# Mutating a minibinder against a DUF4325 domain-containing protein

The target is a DUF4325 domain-containing protein from Pseudomonadota.

Target sequence: MSVFNIGQQFSNDPQGRYYSDGKGSGEEFREKHLKAKLSELASGETLTIILDDDVDGYGSSFLTEGFAGMVKYGYMKADVLLSKIQFKYSDSDFAFYEKKVRQYISEAKFDSKKYEPTKPFGAA

Starting binder: SSEQEAESEALEAQADEVLRRISEAEDNNDLEAMQQLDKELDELEKKFKAVGDGQAAKFMYFQRRFLQKKMERLKARLAA

This is the structural model for those sequences.
Amino acid sequence: MSVFNIGQQFSNDPQGRYYSDGKGSGEEFREKHLKAKLSELASGETLTIILDDDVDGYGSSFLTEGFAGMVKYGYMKADVLLSKIQFKYSDSDFAFYEKKVRQYISEAKFDSKKYEPTKPFGAA
Amino acid sequence: SSEQEAESEALEAQADEVLRRISEAEDNNDLEAMQQLDKELDELEKKFKAVGDGQAAKFMYFQRRFLQKKMERLKARLAA
Repeated sequence: MSVFNIGQQFSNDPQGRYYSDGKGSGEEFREKHLKAKLSELASGETLTIILDDDVDGYGSSFLTEGFAGMVKYGYMKADVLLSKIQFKYSDSDFAFYEKKVRQYISEAKFDSKKYEPTKPFGAA
Repeated sequence: SSEQEAESEALEAQADEVLRRISEAEDNNDLEAMQQLDKELDELEKKFKAVGDGQAAKFMYFQRRFLQKKMERLKARLAA
């Protein structure tokens, strides 16, 4: 079982769509973490994403660009992505974020946009 | 209740439309639109509370907080 803890491994304040929006964006999460974690899965293995560890809430733009961006940019079909991810949280309020992520993935159109990085490299 | 659930679902559709408009306003750096959409998020939070959907209300609250951060960043850039 593979695990990714957003609050511990990525950001305590996941918000924003693109690199240009600052640290913790959906683009950053997808390109630097989610793609790699999904590509590392063995056949039949799922990725468990911990949502509520030192994170108070998620921006809709983060969830859309981060998760649904996998589908929009043609990295993975929606039904495959939905079958490969699971969510973990003890705070029941985070069930709403899981619902939104699954909704955004389901609504995304496969390979409907070409990915071009918004900030090709960091500051300095 | 079943009636409250239907009201919440209708409000969620309205909220999704507002969030789409927020995404557009952010992409265009449209501060005036963001200010109007901030008010719409506030109203949706109140409506979700009124129908007893605390999770959706909390979701609206956080989306509003994030929009306000974006507006403050944009105001600072315009003032520079």

All structures and changes in binding are computed predictions, not laboratory measurements.

## Q55W+R73K

Q: On binder helix 3, Q55 hydrogen-bonds to the backbone of target S92 and lies against target D93 and F96, while R73 touches target D21 and bonds to its backbone. What does Q55W+R73K do?

A: It gives a poorer predicted binder. W55 keeps the packing but loses its hydrogen bond, and K73 does the reverse. Either loss could matter.

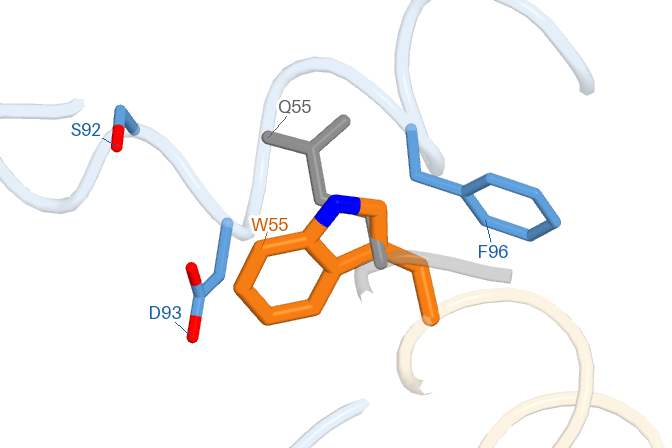
Q55W beside target S92, D93 and F96, with the old side chain gray, the new one orange and target residues blue. Only one of the repeated predictions is pictured each time, with dashes for its possible hydrogen bonds; the text goes by what most predictions agree on, which may be fewer bonds.

## R73Y

Q: What if only R73, the partner of target D21, changes, this time to tyrosine?

A: Predicted binding is about the same, so the start remains the running best. Y73 leaves target D21 for F121, perhaps an even trade of polar for aromatic contact.

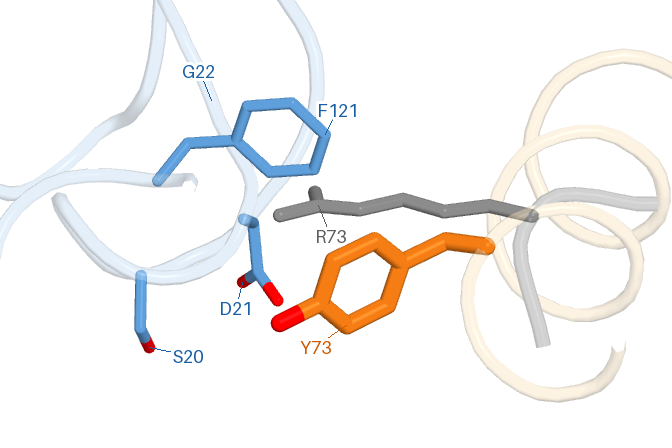
R73Y with target S20, D21, G22 and F121.

## D16L

Q: D16, on binder helix 1, forms a salt bridge with target K100 and a hydrogen bond with target Q103. How does leucine fare here?

A: The design is a far poorer predicted binder. L16 only grazes target Q103. A hydrocarbon side chain can make neither polar interaction, which probably explains the drop.

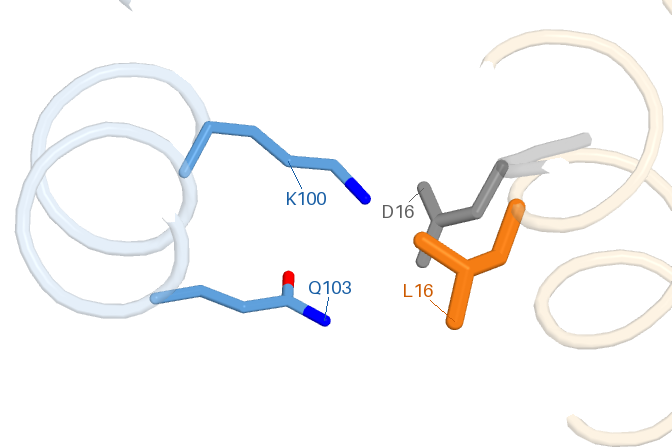
D16L with target K100 and Q103.

## F62L

Q: F62, on binder helix 3, rests against target D56 and G57. What follows from swapping its ring for leucine?

A: The result is a comparable predicted binder and is not kept. The binder sits differently, with L62 against target D93, F96 and Y97, so this says little about the original contact.

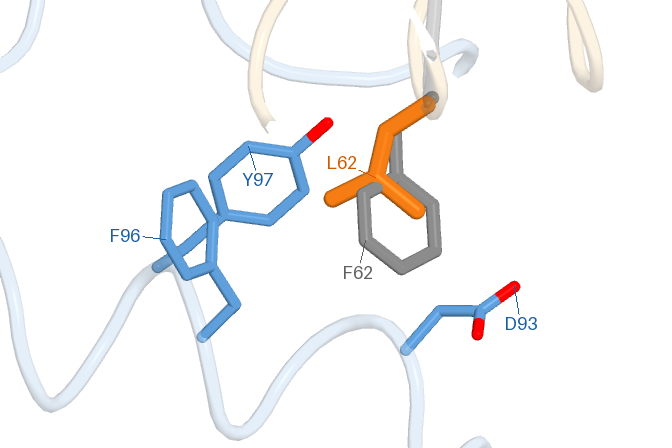
F62L near target D93, F96 and Y97, with the old binder laid onto the new pose.

## E12D

Q: On binder helix 1, E12 touches target F96 and pairs with target K99. Does shortening it by one carbon matter?

A: Yes, E12D is a better predicted binder and becomes the running best. D12 pairs with target K100, which the shorter acid may be better placed to meet. Elsewhere, binder R73 gains contact with target F121, and binder S23 loses its hydrogen bond to target R17.

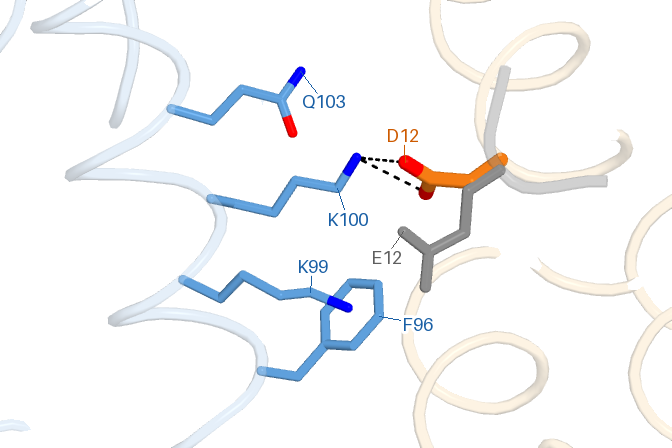
E12D with target F96, K99, K100 and Q103.

## F59V

Q: F59, on binder helix 3, nestles against target F96, Y97 and K100. What happens with valine, also hydrophobic but smaller?

A: A far poorer predicted binder results. V59 reaches only target F96, and binder D12 loses its salt bridge, although some hydrogen bonds form elsewhere. This patch seems to need the breadth of a ring.

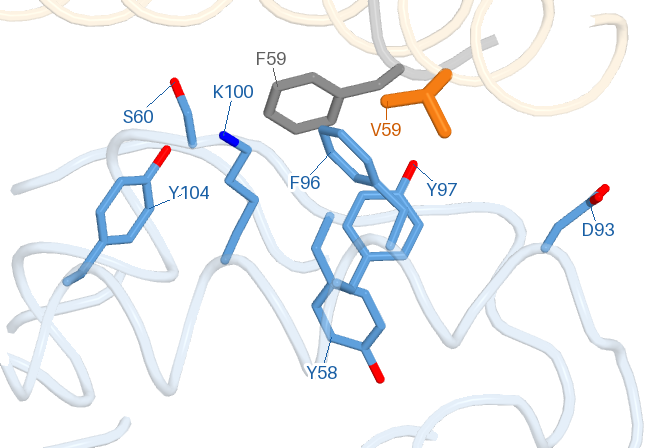
F59V amid target Y58, S60, D93, F96, Y97, K100 and Y104.

## D27E

Q: D27, on binder helix 1, forms a salt bridge with target R17. What does a longer acid do?

A: It makes a poorer predicted binder. E27 hydrogen-bonds to target Y18 instead, while binder S23 regains its bond to target R17. The added length may position the charge less well.

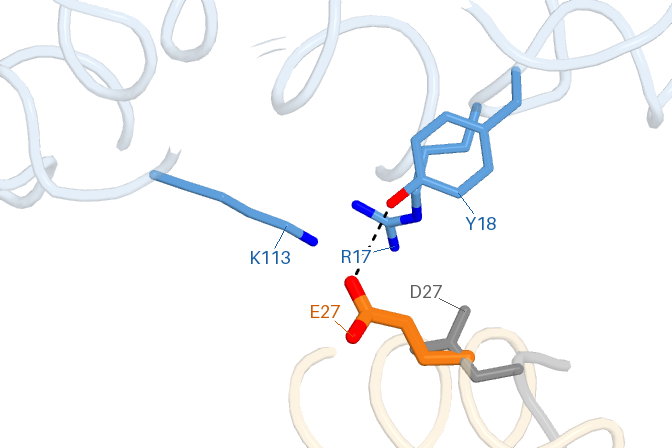
D27E with target R17, Y18 and K113.

## Q55N+Q63D

Q: On binder helix 3, Q55 contacts target S92, D93 and F96, while Q63 bonds to the target backbone at Y58 and S60. How does shortening both, and making one acidic, turn out?

A: This is a much poorer predicted binder, in a different pose. N55 bonds to target K100 and Y104, and D63 has no stable partner. Aspartate cannot donate hydrogen bonds as glutamine does, a possible cause, but the mutations cannot be separated.

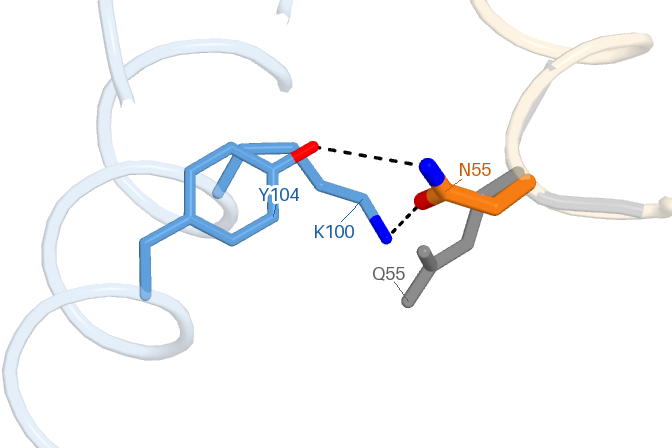
Q55N near target K100 and Y104, with the old binder overlaid on the new pose.

## R65A

Q: R65, on binder helix 3, pairs with target D13. What comes of trimming it to alanine?

A: The design is neither a better nor a poorer predicted binder, and R65 stays. A65 makes no lasting contact, suggesting that this salt bridge adds little.

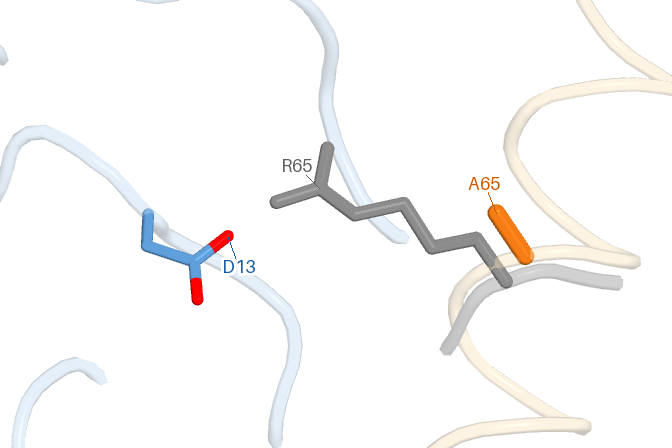
R65A with target D13.

## K69N

Q: One turn along, binder K69 also pairs with target D13. What about neutral asparagine?

A: Predicted binding holds level, and the running best is unchanged. N69 hydrogen-bonds to target Q15, while binder S23 and E26 gain bonds to target R17 and S61, possibly offsetting the lost charge pair.

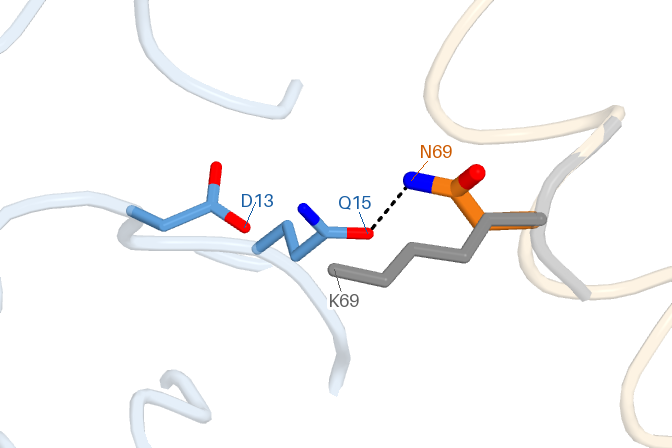
K69N with target D13 and Q15.

## E26K

Q: In the running best, E26 on helix 1 forms a salt bridge with target R17. What does reversing its charge do?

A: E26K is a poorer predicted binder. The pose changes, and K26 pairs with target D13 and D56. Repulsion from target R17 may favor the move toward these acids.

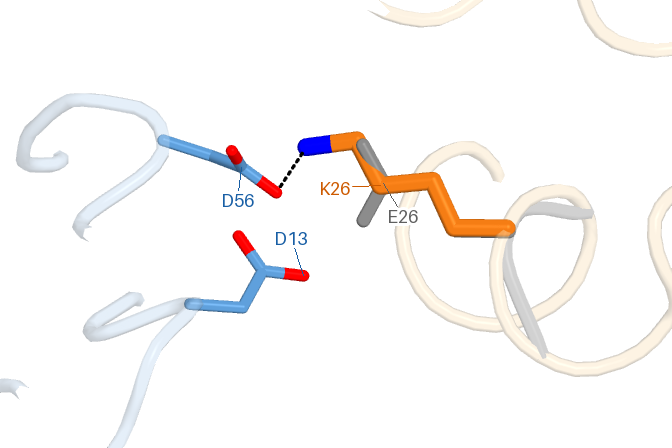
E26K near target D13 and D56, with the old binder superimposed on the new pose.

## L19Y+A56L

Q: Binder L19, on helix 1, leans on target S60, and binder A56, on helix 3, on target F96. What if both grow?

A: The pair yields a poorer predicted binder. It docks differently, with Y19 against target Q15 and G59, and L56 just brushing target S60 and Y104. Crowding at either position could be responsible.

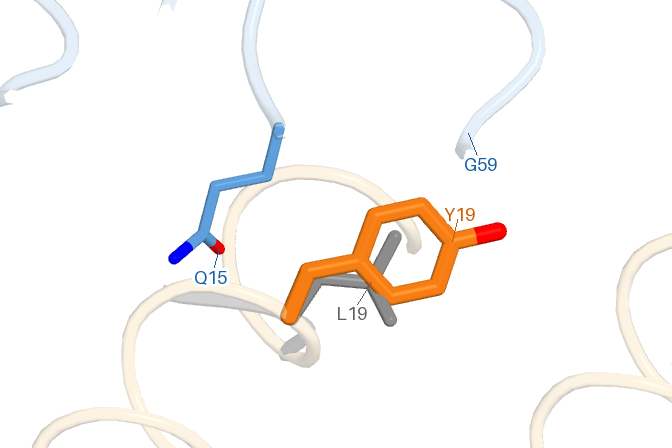
L19Y near target Q15 and G59, with the old binder laid onto the new pose.

## A56V

Q: Suppose binder A56, against target F96, becomes valine on its own. What then?

A: That design is a poorer predicted binder. V56 still touches target F96, but binder D12 and D27 lose their salt bridges as helix 1 gains hydrogen bonds. The branched side chain may nudge a close fit out of alignment.

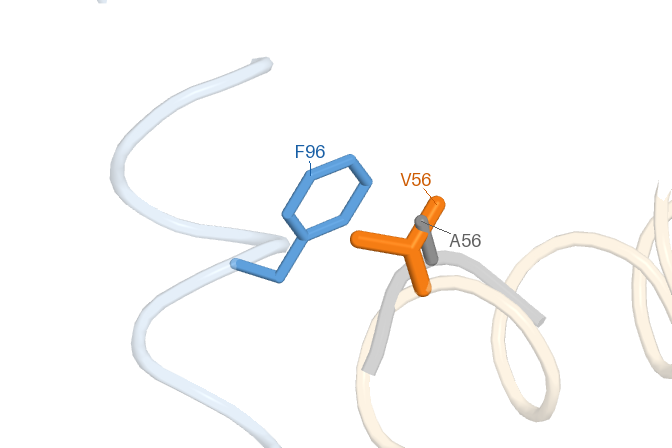
A56V with target F96.

## L19K

Q: How does the design respond when binder L19, resting on target S60, becomes lysine?

A: It becomes a far poorer predicted binder. In an altered pose, K19 pairs with target D13 and touches target Q15. The original site probably suits a compact nonpolar side chain more than a long charged one.

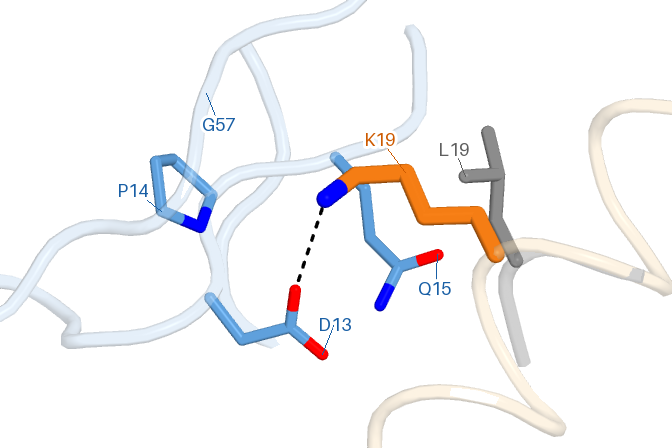
L19K near target D13, P14, Q15 and G57, with the old binder overlaid on the new pose.

## F62L+F66T

Q: On binder helix 3, F62 lies against target D56 and G57, and F66 against target Q15, Y58 and G59. What happens when leucine and threonine replace these rings?

A: The design is a better predicted binder, and both mutations join E12D in the running best. L62 meets target G57 and Y58, while T66 skims target Q15, G16 and S61. Among other shifts, binder D27 trades target R17 for Y18 and K113. Less bulk may let the helix settle against the target's loops. F62L alone changes little in the starting design, but F66T is untested alone, so the credit stays with the pair.

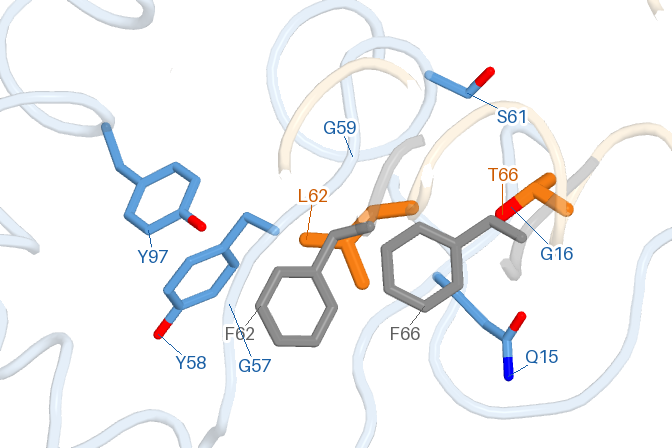
F62L+F66T with target Q15, G16, G57, Y58, G59, S61 and Y97.

## S23E

Q: S23, on binder helix 1, now scarcely reaches target R17. What does glutamate do here?

A: A better predicted binder emerges, and S23E is carried forward. E23 lies along target R17 and forms salt bridges with it and target K72. These apparently outweigh the like charge of nearby target E65.

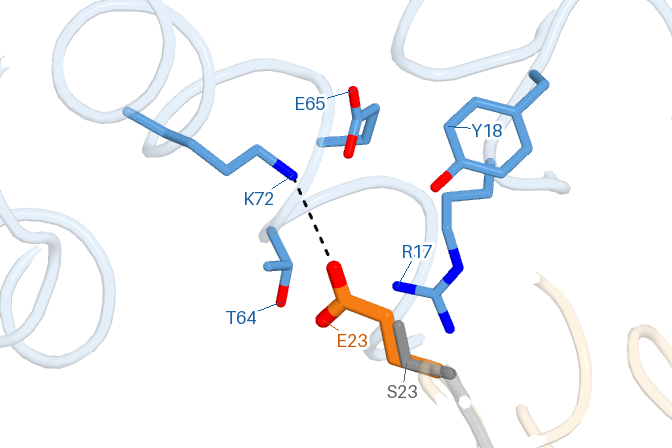
S23E with target R17, Y18, T64, E65 and K72.

## Q63H

Q: Binder Q63 now hydrogen-bonds to the target backbone at S60 and S61. How does histidine, also polar, compare?

A: Q63H is a far poorer predicted binder. H63 touches both residues but bonds to neither. Its rigid ring probably cannot match the geometry of glutamine's amide.

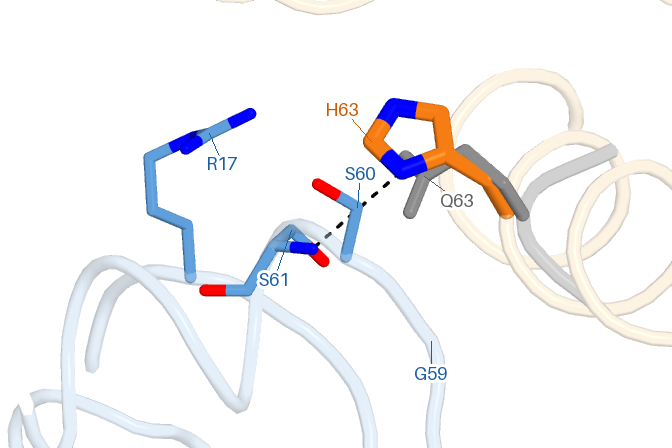
Q63H with target R17, G59, S60 and S61.

## L62Y+R77E

Q: On binder helix 3, L62 sits against target G57 and Y58, while R77 has no consistent target contact. What does L62Y+R77E bring?

A: It produces a poorer predicted binder. Y62 keeps the packing and adds hydrogen bonds to target D13 and the G57 backbone. Some earlier contacts return, but binder E23 loses both salt bridges. That loss may be the cost, though neither mutation can be singled out.

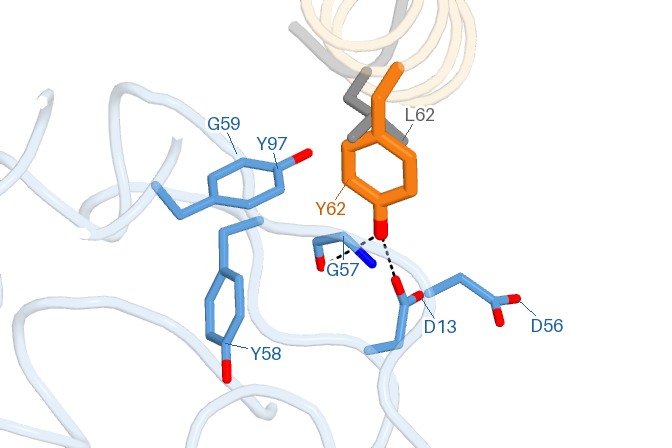
L62Y with target D13, D56, G57, Y58, G59 and Y97.

## E23K+E26N

Q: Binder E23 pairs with target R17 and K72, and binder E26 with target R17, though each also lies near a target acid. What if the first turns positive and the second neutral?

A: The outcome is a far poorer predicted binder. The pose shifts, leaving K23 and N26 only glancing contacts with target D21 and D13, respectively. Removing both acids from beside target R17 is a likely cause.

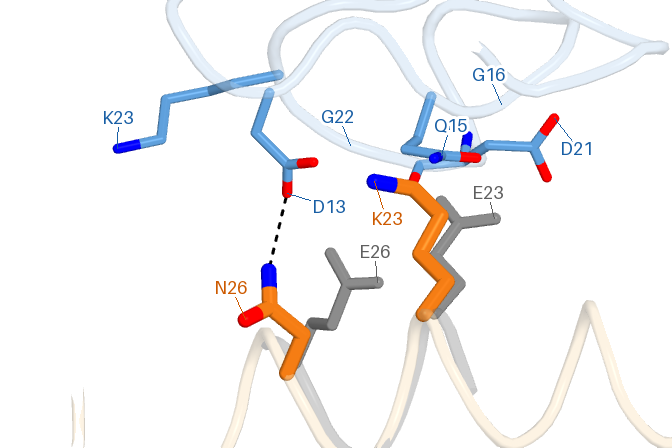
E23K+E26N near target D13, Q15, G16, D21, G22 and K23, with the old binder laid onto the new pose.

## What this target wants

The best design carries E12D+S23E+F62L+F66T and is a far better predicted binder than the start, with a confidently modelled interface.

Final binder: SSEQEAESEALDAQADEVLRRIEEAEDNNDLEAMQQLDKELDELEKKFKAVGDGQAAKFMYLQRRTLQKKMERLKARLAA

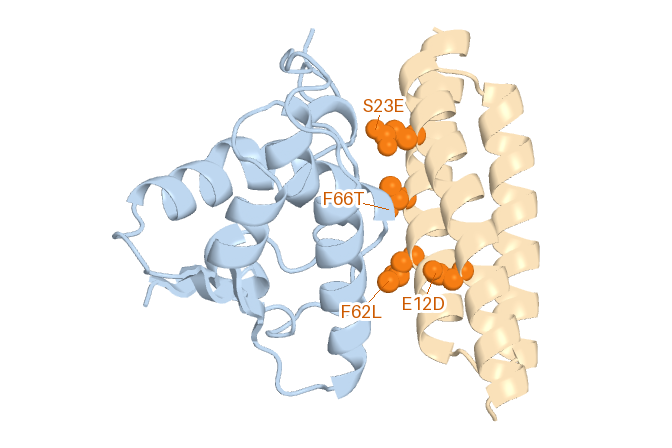
The final complex, with the target pale blue, the binder pale orange and side chains that differ from the start as orange spheres.

On binder helix 1, the predictions favor acids of suitable length facing the target's basic residues: D12 and D16 at target K100, E23 and E26 at target R17, and D27 at target K113 and Y18. Between these groups, they favor leucine at binder position 19, against target S60.

On helix 3, they favor aromatic F59 against target F96, Y97 and K100, small A56 beside it, and the amide of Q63 bonding to the target backbone. Leucine and threonine together are preferred to two phenylalanines at binder positions 62 and 66. Binder R65, K69 and R73 each tolerate the one replacement tried alone.

The predictions argue against lysine at binder positions 19 and 26, stripping acids from helix 1's contact face, enlarging A56, shrinking F59 or replacing Q63. A new salt bridge or hydrogen bond is not enough by itself, since several designs gain one while losing other contacts and end up poorer predicted binders.